Side-chain recognition between a minibinder and a Yersinia pestis leucine-rich repeat protein

The target, a leucine-rich repeat domain-containing protein from Yersinia pestis, has the sequence: MGLNCFGISFSSPNITLDSDPTHQKLSKSGYHAIWKEWKENAVPGEGEQRGIAVERMKYCLKKNLTELNLNNLGLRSLPDILPPCTTLNVSNNYLTELPPLPANLTHLNLANNQLTKLSSHFPLPDNLTHLNLANNQLTELSGHFPLPII

The starting design, a 94-residue minibinder, has the sequence: MSKEEVLKKLKEVKEEIKEIIREEAKEEGIELSEEEVERNARNFLIALLILFEEREKGNKKFKVEPLSSKAAERYLKQMYEKNKDLLKEYFKAQ

Co-folded model of the target and the binder:
Amino acid sequence: MGLNCFGISFSSPNITLDSDPTHQKLSKSGYHAIWKEWKENAVPGEGEQRGIAVERMKYCLKKNLTELNLNNLGLRSLPDILPPCTTLNVSNNYLTELPPLPANLTHLNLANNQLTKLSSHFPLPDNLTHLNLANNQLTELSGHFPLPII
Amino acid sequence: MSKEEVLKKLKEVKEEIKEIIREEAKEEGIELSEEEVERNARNFLIALLILFEEREKGNKKFKVEPLSSKAAERYLKQMYEKNKDLLKEYFKAQ
Repeated sequence: MGLNCFGISFSSPNITLDSDPTHQKLSKSGYHAIWKEWKENAVPGEGEQRGIAVERMKYCLKKNLTELNLNNLGLRSLPDILPPCTTLNVSNNYLTELPPLPANLTHLNLANNQLTKLSSHFPLPDNLTHLNLANNQLTELSGHFPLPII
Repeated sequence: MSKEEVLKKLKEVKEEIKEIIREEAKEEGIELSEEEVERNARNFLIALLILFEEREKGNKKFKVEPLSSKAAERYLKQMYEKNKDLLKEYFKAQ
């Protein structure tokens, strides 16, 4: 997406809003544009395998997979939107924060990252039944429920 | 309970958790620095708070892994049952 040389912006037809406030339905091209930008924003030399992550996310979306595995890719961030899935594994990365999570997530593996807090803007997904948060750097629950250093 | 009393008791719970972590690391042959023990104890305490909040929402199937040890879920459940009233007081004090 972009403005042409006359400054005329296009409406974004690739986003379809539904009644799920935490999971917006995007077209395939909408997802790919976000993931391409995230990949291109990687800091050179940090060893992030964002290309592999994008290919896995694309495949997850294309095949409607229930599981997305982004384990051990040296990731320091995630893109602003992830494909729909019910099982997400982002363990063994260098994440310090999380993007909005897929709305139908039931299993979330965050182990071995550098998270200092969970998301302050959204509750955990309503259907979440399994959470692994081992080996992180948590010092607070969220912005509304700080856990003072004790 | 006052906020100060709640935090004092949570600190005592954290010290119990640190001992559990040291014992589990020893049984697994894993060596942890005191910084790692402290960090893991905070993760465990956060897991207790999350578990309480999810159970208050009626999510009785919710499970959280606070540590990488297989025994960690058992200890989490024991510590949760032992300290449920204190966790409730924490959220009331906020």

The site lies near the target's C-terminus and consists of a short strand, His130 to Asn132, and the surrounding loops. Binder residues 63 to 65 pair with this strand through their backbones. The binder's second helix lies against target leucines 131, 138, 141 and 147, while its first and third helices meet the tail from Phe145 to Ile150. Throughout, residues numbered above 100 are the target's, and lower numbers are the binder's. All structures and binding effects here are computed, and would need confirming by experiment.

The first mutant has serine in place of Asn43 and aspartate in place of Glu65, and is predicted to bind worse than the starting design. Asn43, on the second helix, rests on the target's Asn136 and hydrogen-bonds to the backbone of Leu138, whereas serine only grazes the surface. Aspartate keeps the strand paired but loses glutamate's hydrogen bond to Asn132. Both new side chains may simply be too short.

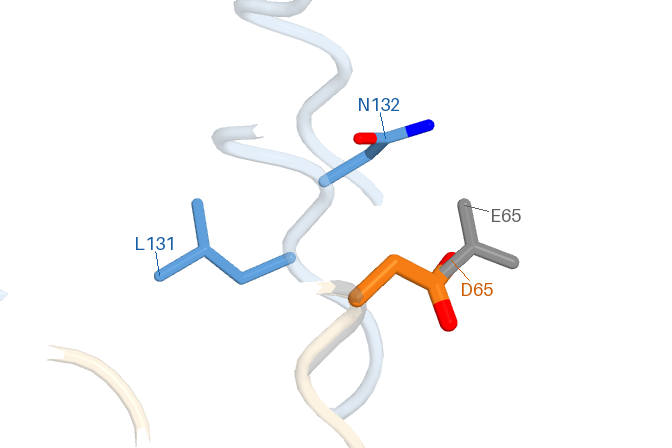
Aspartate in place of Glu65 beside target Leu131 and Asn132, with the old side chain gray, the new one orange and target residues blue. Dashes in these pictures mark polar contacts in a single prediction; the discussion ignores those that don't recur across predictions.

With glutamine in place of Ile46 and methionine in place of Gln94, predicted affinity decreases sharply, and no reliable bound arrangement emerges. In the starting design, Ile46 nestles among the target's Leu138, Glu140, Leu141 and Leu147, and the terminal Gln94 leans on Phe145. Burying a polar amide among leucines is a plausible cause, though methionine may contribute.

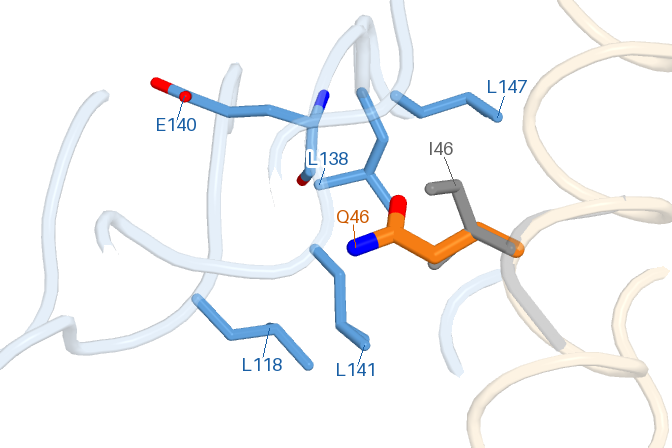
Glutamine in place of Ile46, overlaid on the earlier pose, with target Leu118, Leu138, Glu140, Leu141 and Leu147.

Glutamine in place of Lys11, serine in place of Ala47 and tyrosine in place of Lys63 are together predicted to boost binding. The local contacts do little to explain this. Gln11 just reaches the target's Ile150, Ser47 brushes Leu133 as alanine does, and Tyr63 keeps the backbone pairing while giving up lysine's contact with His130. Elsewhere, Leu7 and Gln94 gain contact with Leu147, and Tyr90 with Ile149, so the tail may be better seated. This mutant becomes the running best.

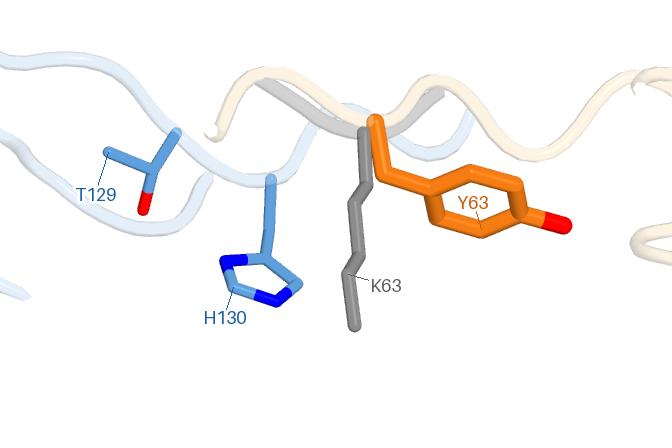
Tyrosine in place of Lys63, with target Thr129 and His130.

A mutant with lysine in place of Gln11, valine in place of Ile46 and glycine in place of Ser68 is predicted to bind worse than the running best. Lysine makes fuller contact with the target's Ile150, but valine, a carbon smaller than isoleucine, lets go of Thr139 and Glu140. Glycine, in the loop after the binder's strand, cannot make serine's hydrogen bond to Asn135. Either loss could be responsible.

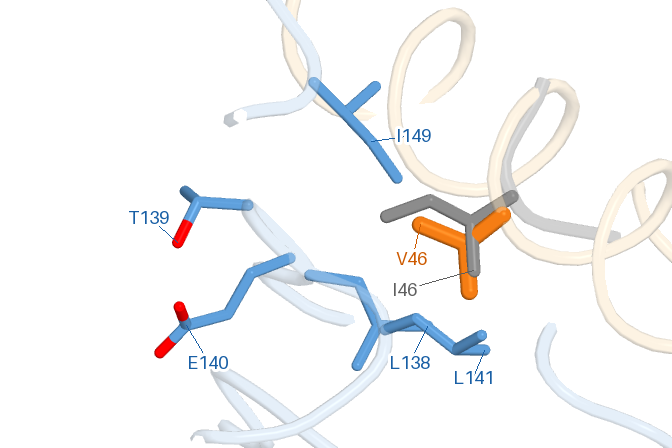
Valine in place of Ile46, with target Leu138, Thr139, Glu140, Leu141 and Ile149.

Pairing valine in place of Ile46 with methionine in place of Glu65 is predicted to diminish binding. Methionine reproduces glutamate's backbone pairing and its packing on the target's Asn132. Valine, however, holds only Leu138, and the binder's Lys3, Leu7 and Leu45 lose contacts with Leu147 or Ile149. The pattern suggests that valine underfills its hydrophobic seat, without clearing methionine.

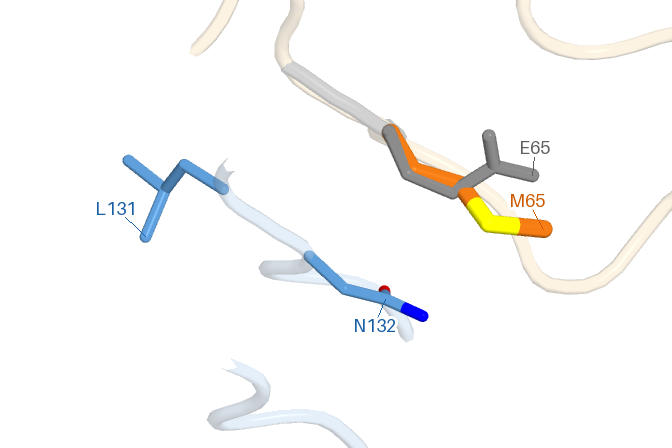
Methionine in place of Glu65, with target Leu131 and Asn132.

Glutamate in place of both Gln11 and Tyr90 is predicted to be severely damaging, and the complex cannot be modelled with confidence. Gln11 is peripheral, but Tyr90, on the third helix, covers the target's Leu147 and Ile149 and hydrogen-bonds to the Leu147 backbone. A carboxylate offers neither the ring's nonpolar face nor its hydroxyl donor, which makes position 90 the likelier culprit.

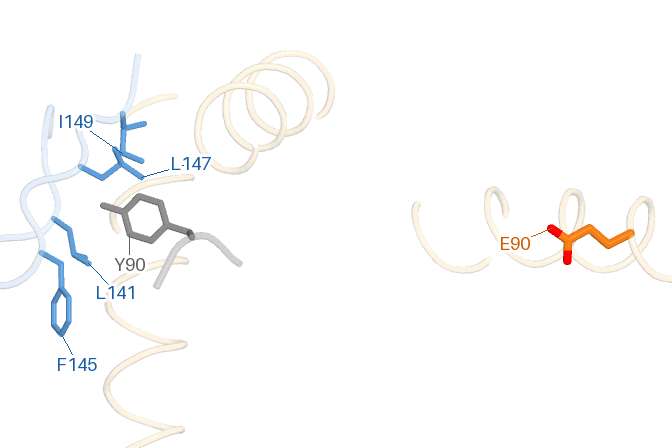
Glutamate in place of Tyr90, overlaid on the earlier pose, with target Leu141, Phe145, Leu147 and Ile149.

Predicted affinity decreases steeply with aspartate in place of Glu65 and arginine in place of Leu67. Aspartate loses the backbone hydrogen bond to the target's Ala134, at the end of the paired stretch, while arginine, like leucine, hardly meets that residue. Contacts also rearrange along the tail. Aspartate's low strand propensity may matter, but these modest changes do not fully explain so large a drop.

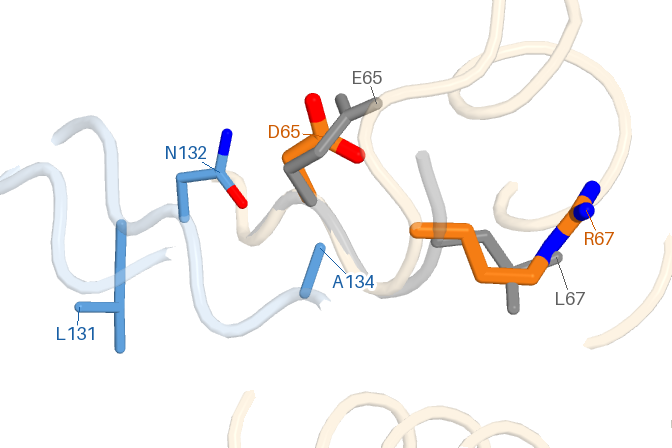
Aspartate in place of Glu65 and arginine in place of Leu67, with target Leu131, Asn132 and Ala134.

The mutant with arginine in place of Phe62 and glutamate in place of Pro66 is predicted to bind far worse, with no dependable pose. These positions flank the binder's strand. Phe62 lies on the target's Leu128, Thr129 and Leu131, a largely nonpolar patch that probably suits a charge poorly. Pro66 makes little contact, but its ring restrains the backbone, so losing it could also cost something.

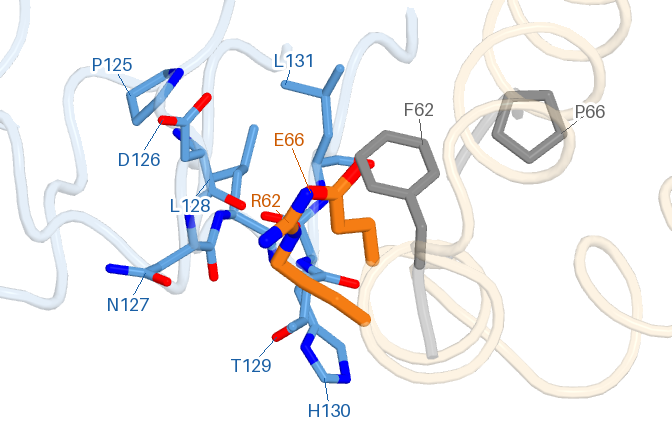
Arginine in place of Phe62 and glutamate in place of Pro66, overlaid on the earlier pose, with target Pro125 through Leu131.

Valine in place of Ile46, isoleucine in place of Val64 and glutamate in place of Ser68 are predicted to diminish binding greatly. The binder shifts on the target, and Val46 again holds only Leu138. Ile64 keeps valine's partners, Leu131 and Leu133, while Glu68 hydrogen-bonds to Asn112 instead of Asn135. Every mutant carrying Val46 has fallen short, although the other substitutions may deepen this loss.

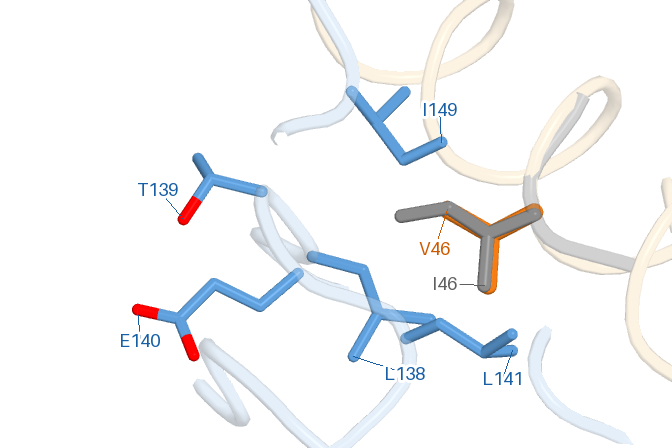
Valine in place of Ile46, with target Leu138, Thr139, Glu140, Leu141 and Ile149.

Combining valine in place of Ser47 with leucine in place of Phe62 is predicted to be advantageous. Valine, on the second helix, packs against the target's Leu133, which serine only skims. Leucine keeps Leu128 and Thr129 and trades Leu131 for His130, so an aromatic ring appears unnecessary here. Lys3 and Leu7 also settle onto Phe145 as some other tail contacts lapse. Better nonpolar fit is a reasonable explanation, though neither substitution can be credited alone. The pair is carried into a new running best.

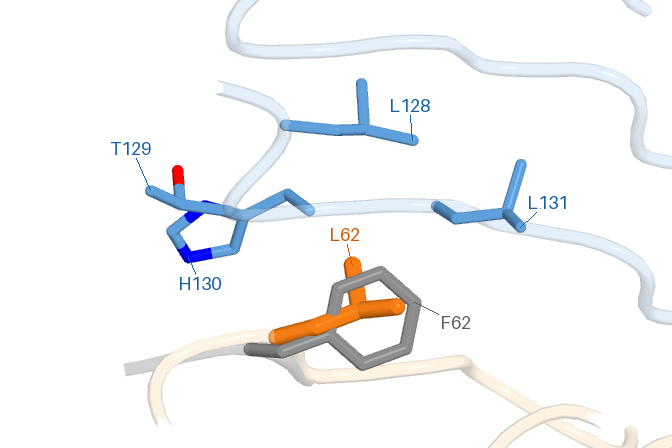
Leucine in place of Phe62, with target Leu128, Thr129, His130 and Leu131.

With glycine in place of Glu38 and tryptophan in place of Glu54, both on the second helix, the design is predicted to bind much worse. Tryptophan leaves glutamate's partner, the target's Leu124, for Asp126 and Leu128. The pose moves, and Asn43 loses its hold on Asn136 and the Leu138 backbone. The bulky ring may displace the binder, or glycine, which gives up only a faint contact with Ile150, may weaken the helix.

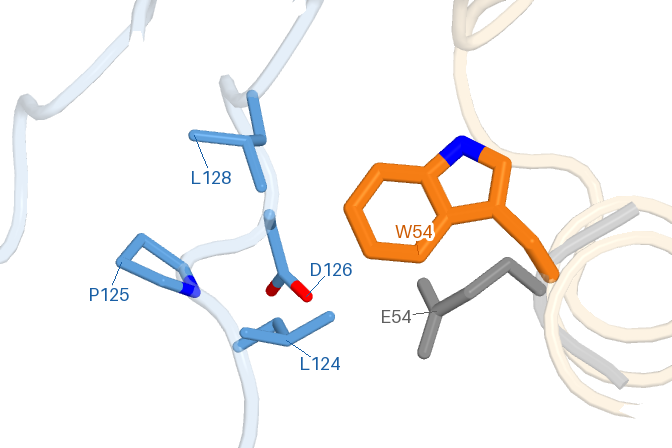
Tryptophan in place of Glu54, with target Leu124, Pro125, Asp126 and Leu128.

For glutamate in place of Gln11 and glutamine in place of Glu65, predicted affinity increases. The contacts offer no clear reason. Glu11 eases away from the target's Ile150, and Gln65 keeps both the backbone pairing and the hydrogen bond to Asn132 that glutamate makes in the running best. A neutral amide may be cheaper to tuck against Asn132 than a charge. This mutant is the new running best, and its Glu11 strengthens the case against glutamate at position 90.

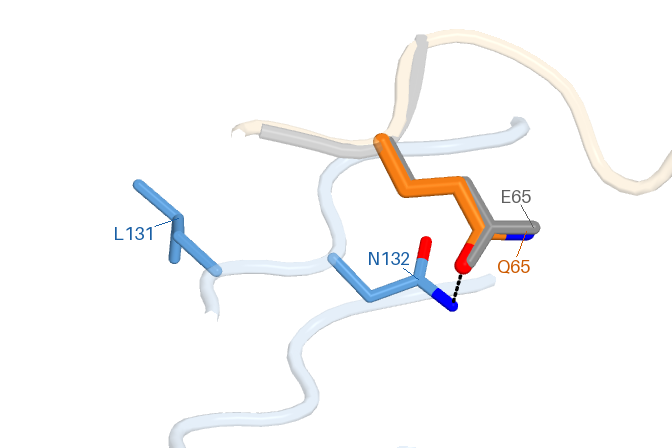
Glutamine in place of Glu65, with target Leu131 and Asn132.

Lysine in place of Ile30 and serine in place of Arg42 are predicted to be tolerated, with binding essentially unchanged. Loop position 30 has no lasting contact with the target either way. Arg42, on the second helix, lies along Thr139 and Ile149 and hydrogen-bonds to the Ile149 backbone, and serine forfeits all of this. These contacts seem to be worth less than their appearance suggests. The running best stays as it is.

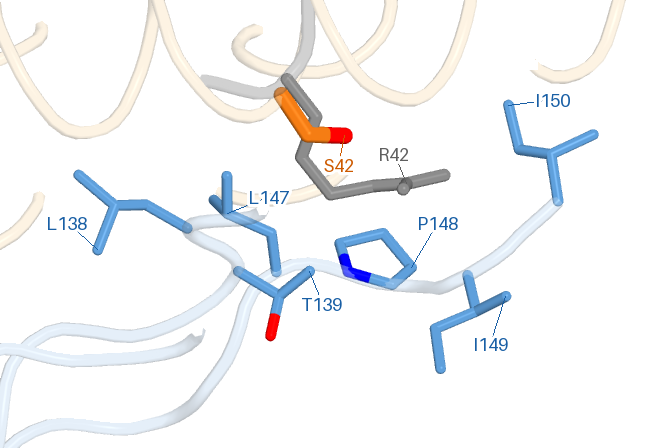
Serine in place of Arg42, with target Leu138, Thr139 and Leu147 through Ile150.

Glutamate in place of Leu7, together with methionine in place of Gln65, is predicted to be damaging. Leu7, on the first helix, spans the target's Phe145 and Pro148, but glutamate retains only Pro148. Tyr90 and Ala93 also come off Phe145, and Gln94 loses its hydrogen bond to His144, suggesting that a charge unsettles this cluster. Methionine, meanwhile, preserves the strand pairing but loses the hydrogen bond to Asn132.

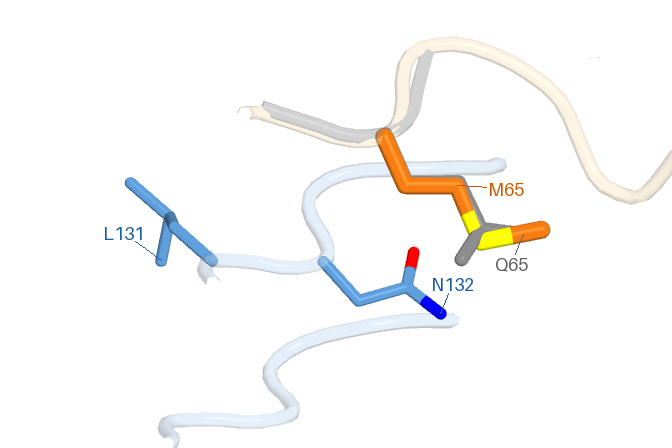
Methionine in place of Gln65, with target Leu131 and Asn132.

A large decrease in predicted affinity follows from serine in place of Arg42, glycine in place of Leu48 and aspartate in place of Ser68. Ser42, tolerated earlier, here hydrogen-bonds to the target's Leu138 backbone, and residue 68 makes only glancing contacts before and after. Leu48 has no steady target contact, yet Val64 loses Leu133 and Ala93 loses Phe145. Glycine within the second helix may loosen the binder's fold, although the added charge at 68 could share the blame.

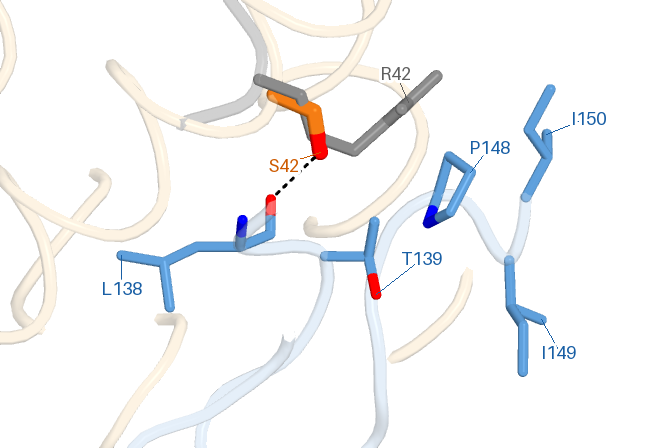
Serine in place of Arg42, with target Leu138, Thr139, Pro148, Ile149 and Ile150.

Lysine in place of Arg39, threonine in place of Asn43 and aspartate in place of Glu53 are predicted to diminish binding sharply, conservative as they look. Lysine keeps arginine's contact with the target's Gln137. Threonine packs on Leu133 but loses the hydrogen bonds that asparagine makes to the backbones of Leu133 and Leu138, and the shorter aspartate no longer reaches His144. The second helix thus loses polar anchors at separate points, which probably accounts for the decline.

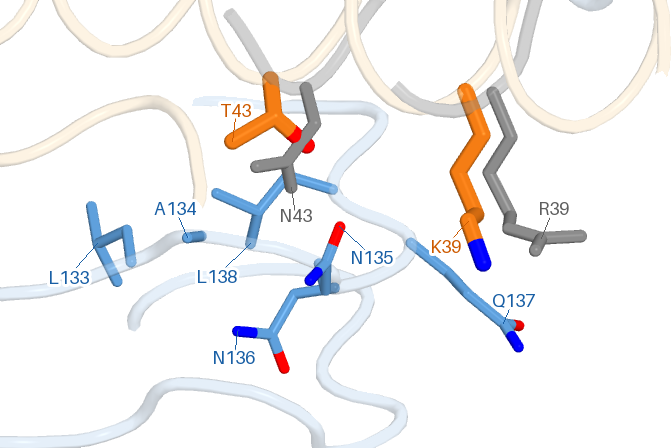
Threonine in place of Asn43 and lysine in place of Arg39, with target Leu133 through Leu138.

The mutant with serine in place of Arg42 and methionine in place of Gln65 is predicted to bind worse. Ser42 scarcely reaches the target's Leu138, and Met65 again lacks the hydrogen bond to Asn132, although Ser68 gains one to Asn135. Since Ser42 is tolerated alongside Lys30, methionine is the likelier cause, presumably because it cannot answer the target's amide with a polar group of its own.

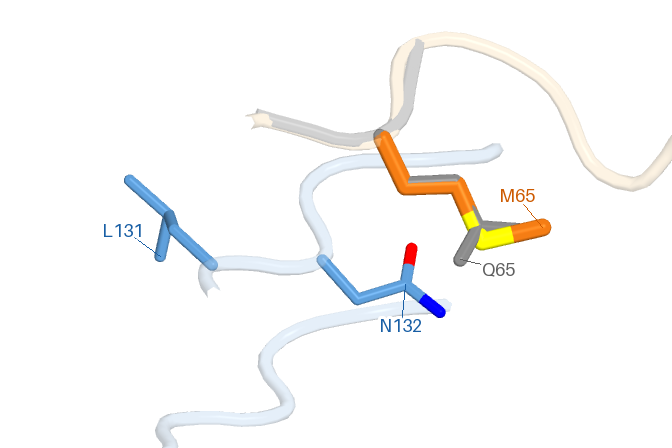
Methionine in place of Gln65, with target Leu131 and Asn132.

Glutamine in place of Leu7 and serine in place of Leu67 are predicted to be highly damaging. Glutamine abandons both Phe145 and Pro148 of the target, while Ala93 loses Phe145 and Glu53 its hydrogen bond to His144. As with glutamate, a polar residue at position 7 seems to loosen the grip on the tail. Ser67 grazes Ala134 just as leucine does, but both mutants that replace Leu67 fare badly, so that leucine may have a structural role.

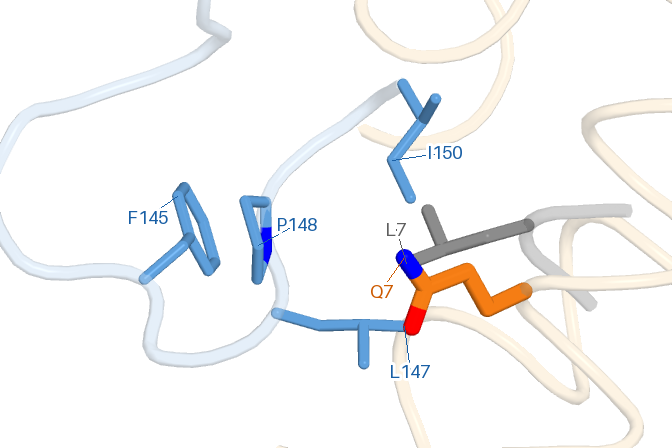
Glutamine in place of Leu7, with target Phe145, Leu147, Pro148 and Ile150.

The best design overall carries Glu11, Val47, Leu62, Tyr63 and Gln65. It has a confidently modelled interface and is predicted to bind far better than the starting design. Its sequence is: MSKEEVLKKLEEVKEEIKEIIREEAKEEGIELSEEEVERNARNFLIVLLILFEEREKGNKKLYVQPLSSKAAERYLKQMYEKNKDLLKEYFKAQ

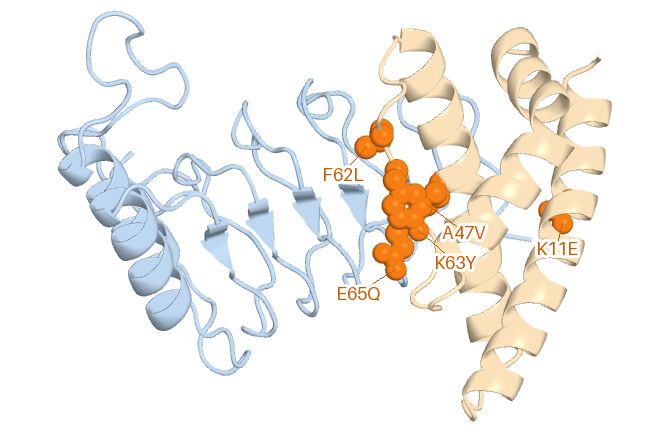
The final complex, with the target pale blue, the binder pale orange and the side chains that differ from the start as orange spheres.

The predictions favor a binder that pairs with the target's strand and covers the neighboring leucines with well-fitted nonpolar side chains. Since the substitutions come in groups, each preference is an inference. Binder positions 63 to 65 supply the backbone pairing, with Val64 on Leu131 and Leu133 and a long polar residue, preferably glutamine, facing Asn132 from position 65. The hydrophobic contacts call for isoleucine at 46, valine at 47 and leucine at 62, with Ile50 on Leu118 and Leu141. The tail around Phe145 is best held by Leu7 and the rings of Tyr90 and Phe91, while Asn43 and Glu53 provide hydrogen bonds to the target's backbone and His144.

Positions 11, 30 and 42 appear more forgiving. The predictions disfavor polar or charged residues at 7, 46, 62 and 90, smaller side chains at 43, 46 and 53, and aspartate or methionine at 65. They also argue for caution with tryptophan at 54, glycine in the second helix, and changes to the loop at 66 to 68.